# Reading a nanobody interface with a DUF4174 protein, swap by swap

The target was a DUF4174 domain-containing protein from Rhodobacterales.

Target sequence: MTRILAFVLSALIPLSAMAQDTGATDAAPPLIQPATDMTLSGFLWLNRPVVVFADTPNDPRYIDQIAMLRAEAARLTERDVLVLTDTDPGARSPVRQKLRPRGFQIVLIDKDGTVALRRPSPQSVREITRSIDKTPLRQREVEERRAAPSE

Starting nanobody, numbered sequentially along the chain: EVQLVESGGGLVKPGGSLRLSCAASGFTLSTYLSAWFRQAPGKEREFVSAISPVGNTGYADSVKGRFTISRDNAKNSLYLQMNSLRAEDTAVYYCAAVKDVFGSARTPENYDYWGQGTLVTVSS

A model of the two together, with the target as the first chain:
Amino acid sequence: MTRILAFVLSALIPLSAMAQDTGATDAAPPLIQPATDMTLSGFLWLNRPVVVFADTPNDPRYIDQIAMLRAEAARLTERDVLVLTDTDPGARSPVRQKLRPRGFQIVLIDKDGTVALRRPSPQSVREITRSIDKTPLRQREVEERRAAPSE
Amino acid sequence: EVQLVESGGGLVKPGGSLRLSCAASGFTLSTYLSAWFRQAPGKEREFVSAISPVGNTGYADSVKGRFTISRDNAKNSLYLQMNSLRAEDTAVYYCAAVKDVFGSARTPENYDYWGQGTLVTVSS
């Protein structure tokens, strides 16, 4: 059985508001979360990280990108996407050290760790899902769901 | 010091089974990405299977459904159960590990630690 779609729906609420209201221990991981000291190895064969870099949280491209991702969260969740943000180059996060972005950048990483998309400008959810849907891995996921009717 | 030591290779007939083991020492395997690779004579080392620190697994298409990777954290060991073996599975099998991978988990160059290898021969 696949992962629970409900985890992503809880990410439509800002993380700080959920932590204050429900406590951090109750919540499923939000769709959008800071990269901080995370490594990508924990997401292998579970999620497709979408990493959004900017030099500050006030970058208009960053603001636009986050708004786009929130607006169509269900399409991202269907494909096991999690969004990691890094808007502080000075923190030298592990993700930033490995990917070495300049300014705004969006990077899509497939479930096996392969970089599937890397762009210096905002990408629509449609462009992100098209990039995922063309991969052999996603095509096999879709085939497995069709070939394995419930029961 | 850091070591990975494979065992369990041997000669088996087509359709048979083998279980490979990899004992890790000098580090805690469960905090690493751990993988099996194989290399047939004259070919590049190729990905077989991996298990992430949180326990998610990946397989090469050629072995999916026949091979099962597992990890025993108490014994600090990695395993590969190989069923329905075919002649094309003949290779030296390597255990590999890396603390923090960025890039494809299928790429041997992204792994820091390697065992010596164990030979699996599938032949009539």

All structures here were modelled, and every verdict on binding is a prediction drawn from them, not a measurement.

## The contacts at target Lys98 and Trp45

The first step changed binder phenylalanine 102, in CDR3, to proline. The phenylalanine had rested against target Lys98. What the swap did to predicted binding was reduce it sharply, so the starting design stayed as the reference, the best design so far. Pro102 hardly reached Lys98, although binder Ser104 gained a hydrogen bond to target Thr114. Proline restricts the backbone and may have bent the loop unfavorably.

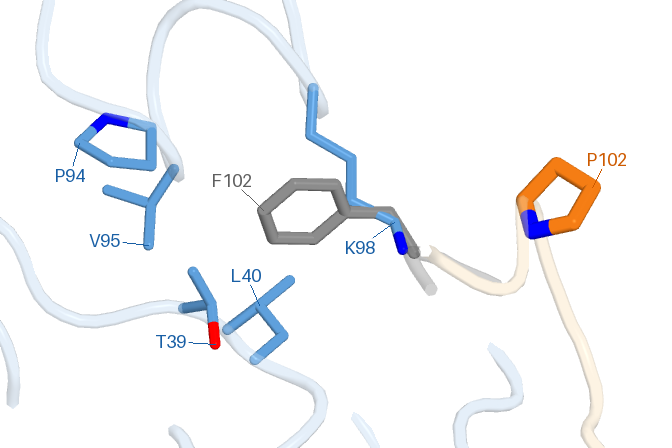
Phenylalanine 102 (gray) to proline (orange), with target residues including Leu40, Pro94 and Lys98 in blue. Dashes in these pictures mark polar contacts in a single prediction; only those that persist from model to model count as bonds in the text.

Next, binder glycine 58, a CDR2 residue that grazed target Trp45, became tyrosine. According to the model, this likely diminished binding by a wide margin. No reliable pose emerged, so crowding by the large ring is only a possible explanation.

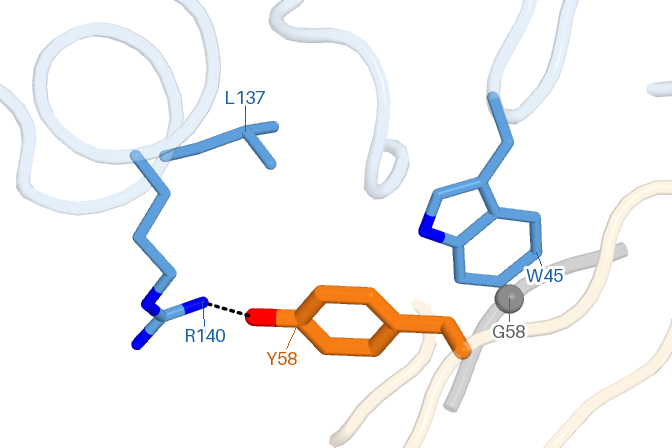
Glycine 58 to tyrosine, with target Trp45, Leu137 and Arg140.

Binder phenylalanine 102, still lying against target Lys98, was then changed to alanine. Benchmarked against the reference, this variant ranked higher for predicted binding and replaced it. Ala102 kept the Lys98 contact, and binder Ser104 settled against target Thr114, while binder Arg106 lost its salt bridge to target Asp112. A methyl group apparently sufficed here, without the ring's bulk or proline's constraint.

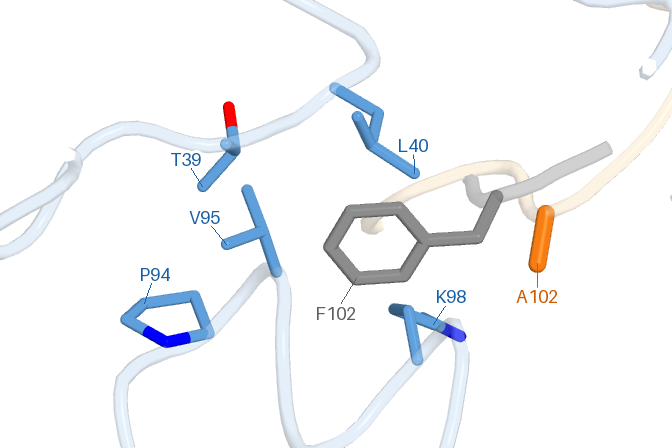
Phenylalanine 102 to alanine, with target Leu40, Pro94 and Lys98.

With Ala102 in place, binder glycine 58, at the edge of target Trp45, was swapped to asparagine. This shifted modelled binding favorably, and the variant became the reference. Asn58 lay against Trp45, suggesting that a modest side chain filled space glycine had left empty.

Elsewhere, binder Val54 met target Gly42, binder Asp100 met target Leu40, and binder Gly103 formed a backbone hydrogen bond with target Gly113. Salt bridges from binder Asp61 and Lys64 to target Arg140 and Glu144, respectively, disappeared, as did the hydrogen bond from binder Val101's backbone to target Ser41.

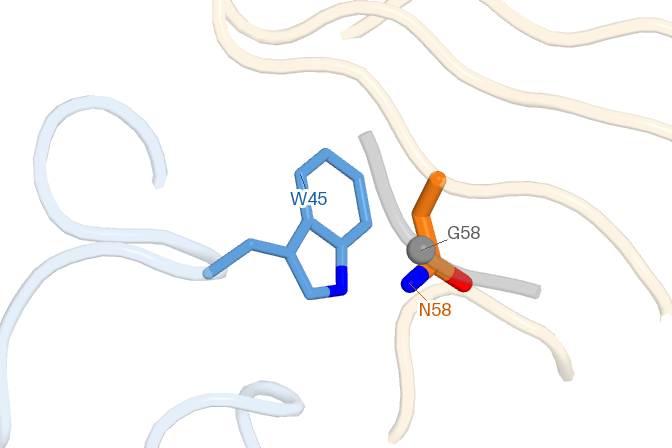
Glycine 58 to asparagine, beside target Trp45.

## CDR3 between target Asp112 and Ser41

The following step paired two binder swaps, threonine 57 to leucine and serine 104 to asparagine. The threonine had brushed target Trp45, and the serine had only skimmed the target loop from Asp112 to Thr114. With both swaps, the binder's predicted hold tightened, and both were carried forward.

Asn104 hydrogen-bonded to target Asp112, and binder Val101 regained its bond to target Ser41, while Leu57 remained peripheral. Asparagine's longer reach is a plausible cause, but neither swap was tested alone.

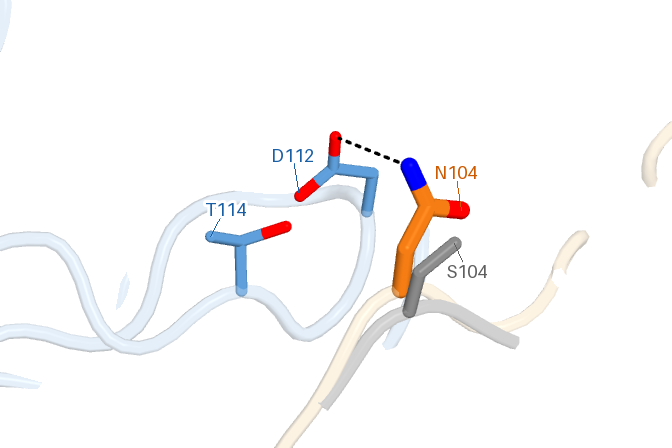
Serine 104 to asparagine, with target Asp112 and Thr114.

Binder lysine 99, in faint contact with target Thr39 and Ser41, was changed to threonine. Predicted binding moved in no clear direction, and the reference stood. Thr99 only grazed Ser41, and binder Val101's bond to that serine was lost. Neither the lysine nor that bond seemed essential.

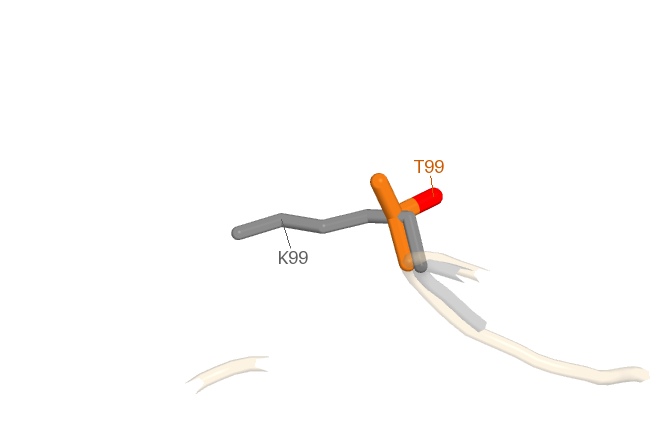
Lysine 99 to threonine, with no target residue near enough to draw.

Then binder aspartate 100 became lysine. The aspartate had nestled against target Thr39, Leu40 and Lys98. It hydrogen-bonded to the backbones of Leu40 and Ser41, to the Ser41 side chain and, through its own backbone, to Lys98. The effect on predicted binding was a steep reduction, and the model could not place the variant with confidence. A long, positive side chain probably could not replace a compact acceptor of hydrogen bonds, especially beside a target lysine.

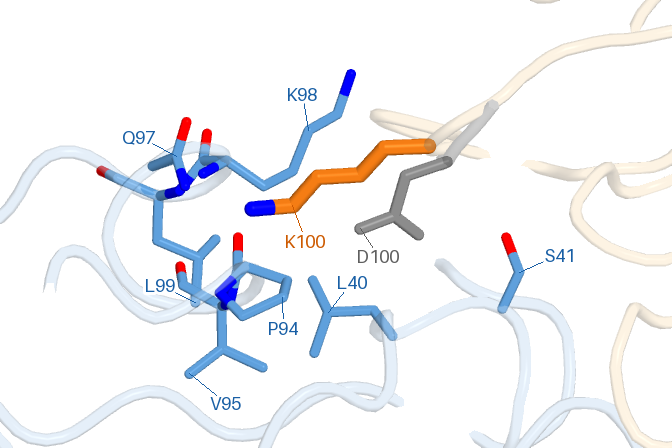
Aspartate 100 to lysine, laid onto the reference pose, with target Leu40, Ser41 and Lys98.

Two residues along, binder alanine 102, which touched target Lys98, was changed to glutamate. The model indicated that this likely weakened binding greatly. Yet Glu102 contacted target Lys98 and Leu99 and formed a salt bridge with target Arg118, so the contacts did not explain the result. One possibility is that partly burying a charge cost more than the bridge returned.

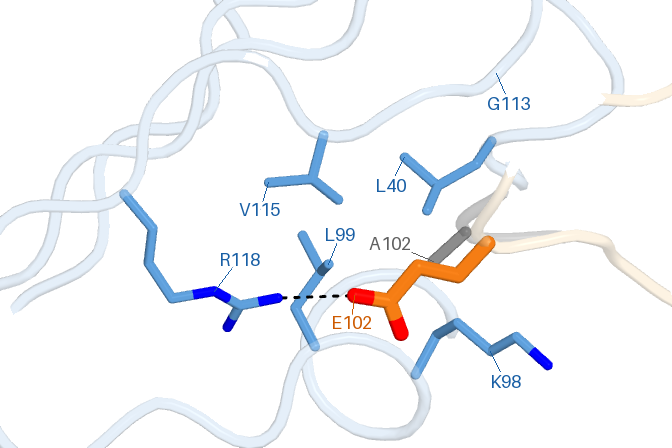
Alanine 102 to glutamate, with target Lys98, Leu99 and Arg118.

## CDR2 and CDR3 along target Met38 to Trp45

Binder valine 54 to alanine came together with asparagine 58 to tyrosine. The valine had leaned on target Met38 and Gly42, and the asparagine on target Trp45. Set against the reference, the pair ranked lower for predicted binding.

Ala54 kept Gly42 but lost Met38, Tyr58 still met Trp45, and binder Arg106 recovered its salt bridge to target Asp112. Lost hydrophobic contact, tyrosine's bulk or both could have been responsible. Tyrosine at 58 had now appeared in two poorer variants, though this one retained a pose.

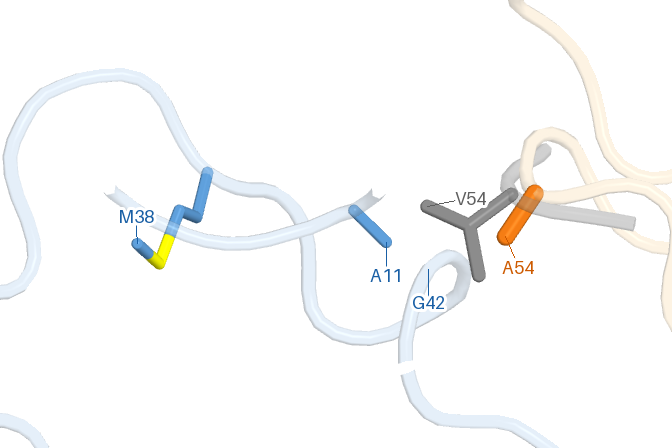
Valine 54 to alanine, with target Met38 and Gly42.

In CDR3, binder aspartate 100 went to isoleucine and glycine 103 to asparagine. The aspartate had held the hydrogen-bond network around target Leu40 and Ser41, while the glycine paired backbone to backbone with target Gly113. Placed in the reference, these swaps shifted computed binding strongly for the worse, leaving no dependable pose. Isoleucine's side chain cannot hydrogen-bond, and the loop may have needed glycine's flexibility, but the two effects could not be separated.

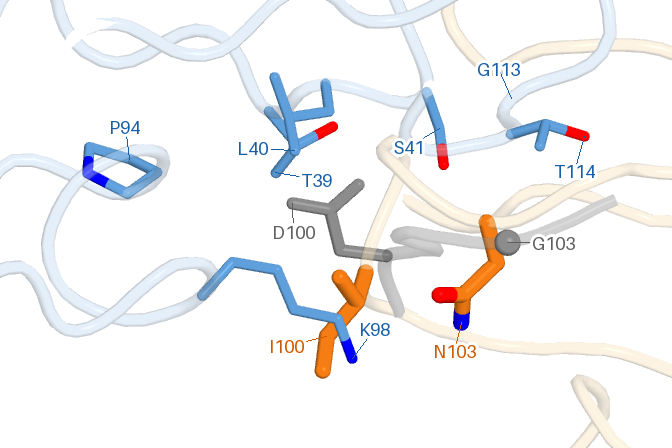
Aspartate 100 to isoleucine and glycine 103 to asparagine, overlaid on the reference pose, with target Leu40, Ser41 and Gly113.

Another step changed binder valine 54 to leucine and leucine 57 to valine. The former had contacted target Met38 and Gly42, and the latter had scarcely reached target Trp45. With this pair, the modelled hold was about unchanged, and neither swap was kept.

Leu54 retained only Gly42. Binder Pro53 and Asn56 gained contact with target Gly42 and Trp45, respectively, while binder Asp100 and Val101 each lost a hydrogen bond to target Ser41. The gains and losses may have cancelled.

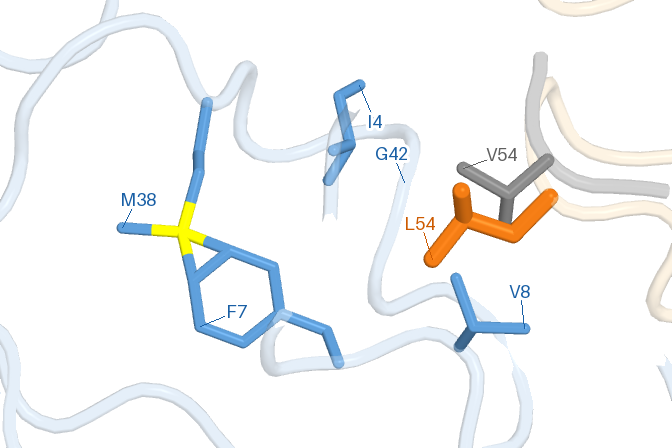
Valine 54 to leucine, with target residues including Met38 and Gly42.

Binder serine 52 and leucine 57 were then both changed to methionine. The serine had sat directly against target Trp45, which the leucine only brushed. The predicted direction for binding was steeply downward, and no trustworthy pose was found. Methionine may have been too long for the space at 52, although the swap at 57 could have contributed.

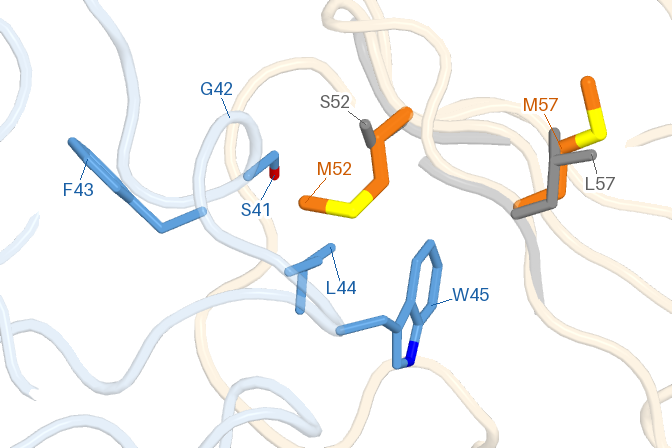
Serine 52 and leucine 57 to methionine, laid onto the reference pose, with target Ser41 through Trp45.

Next door, binder isoleucine 51, also in marginal contact with target Trp45, became threonine. What this did to predicted binding was essentially nothing, and the reference was retained. Thr51 stayed just as marginal, consistent with a side chain that contributed little directly to the interface.

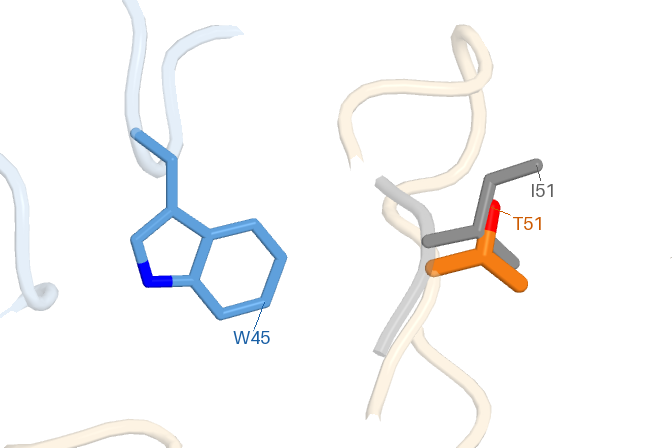
Isoleucine 51 to threonine, with target Trp45.

## CDR3 near target Leu44, Asp112 and Gly113

Binder asparagine 104 to histidine was combined with alanine 105 to isoleucine. The asparagine had hydrogen-bonded to target Asp112. The alanine had tucked against target Leu44 and Trp45 while bonding, backbone to backbone, with Asp112. By the model's account, the pair likely diminished binding severely. The pose was too uncertain to read, but larger side chains may have pushed this closely fitted segment off the target.

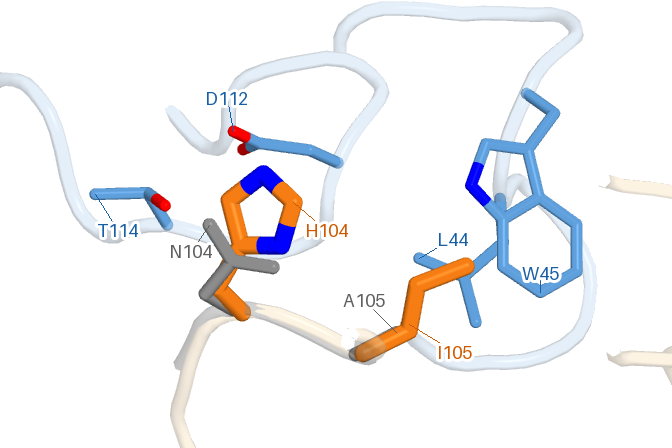
Asparagine 104 to histidine and alanine 105 to isoleucine, overlaid on the reference pose, with target Leu44, Trp45 and Asp112.

Binder alanine 105, with those same contacts, was then changed alone to lysine. Compared with the reference, the variant ranked far lower for predicted binding and could not be reliably positioned. Although target Asp112 offered an opposite charge nearby, the site probably lacked room for much more than a methyl group. That would also fit the isoleucine variant.

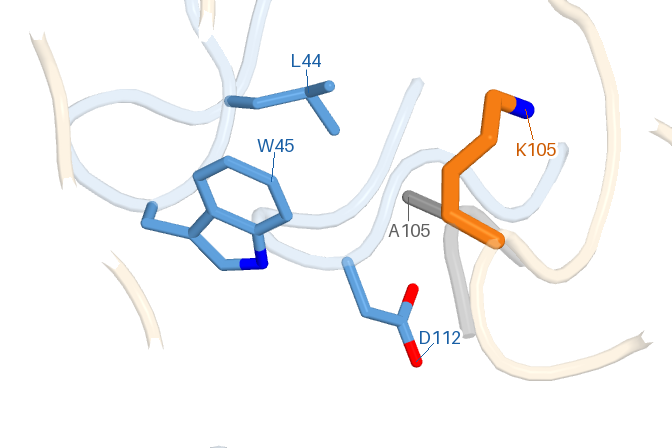
Alanine 105 to lysine, laid onto the reference pose, with target Leu44, Trp45 and Asp112.

Binder isoleucine 51 to tyrosine was paired with valine 101 to tryptophan. The isoleucine had skimmed target Trp45, and the valine's backbone had bonded to target Ser41. Introduced into the reference, the swaps shifted predicted binding very unfavorably.

Tyr51 made no consistent target contact. Trp101 spread across target Leu40, Lys98, Leu99, Ile109, Gly113 and Val115, with hydrogen bonds to Lys98 and Gly113, and binder Asn104 gained one to target Thr114. However, binder Asp100 and Ala102 lost their packing against target Leu40 and Lys98, respectively, and binder Gly103 lost its bond to Gly113. The tryptophan may have displaced its neighbors, or the tyrosine may have disturbed CDR2.

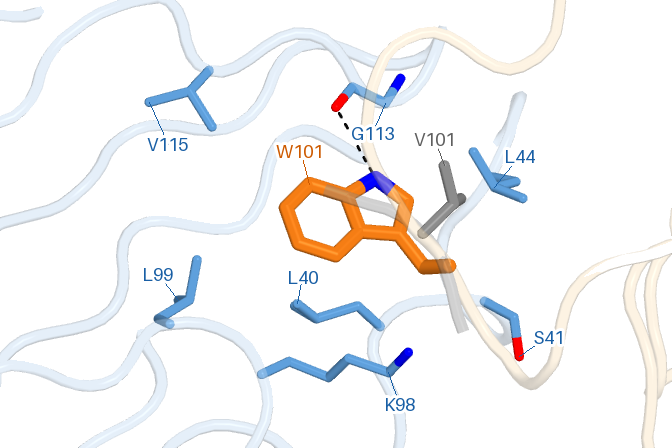
Valine 101 to tryptophan, with target Leu40, Lys98, Leu99, Gly113 and Val115.

## The whole interface

The best design overall came from the fifth step and ranked far above the start for predicted binding. It carried threonine 57 to leucine, glycine 58 to asparagine, phenylalanine 102 to alanine and serine 104 to asparagine.

Final nanobody: EVQLVESGGGLVKPGGSLRLSCAASGFTLSTYLSAWFRQAPGKEREFVSAISPVGNLNYADSVKGRFTISRDNAKNSLYLQMNSLRAEDTAVYYCAAVKDVAGNARTPENYDYWGQGTLVTVSS

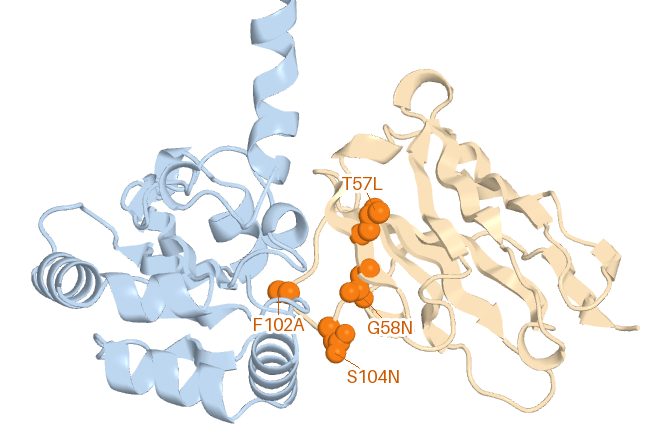
The final complex, with the target pale blue, the binder pale orange and the side chains that differ from the start as orange spheres.

The predictions favored a binder that surrounded target Leu44 and Trp45 with mostly compact side chains. Binder Leu33, Ala50, Ser52, Asn58 and Ala105 formed that surface, with Val54 covering target Met38 and Gly42. In CDR3, they favored aspartate at 100 for its hydrogen bonds to target Leu40 and Ser41, and alanine at 102 against target Lys98. Binder Gly103, Asn104 and Ala105 supplied hydrogen bonds to target Asp112 and Gly113. Binder positions 51, 57 and 99 appeared to tolerate modest changes.

The predictions argued against lysine at binder positions 100 or 105, proline or glutamate at 102, and tyrosine at 58. Paired swaps also cast doubt on bulky residues at 52 and 101. Extra salt bridges or wider contact did not ensure a better prediction, and the favored design combined close-fitting side chains with an intact set of CDR3 hydrogen bonds.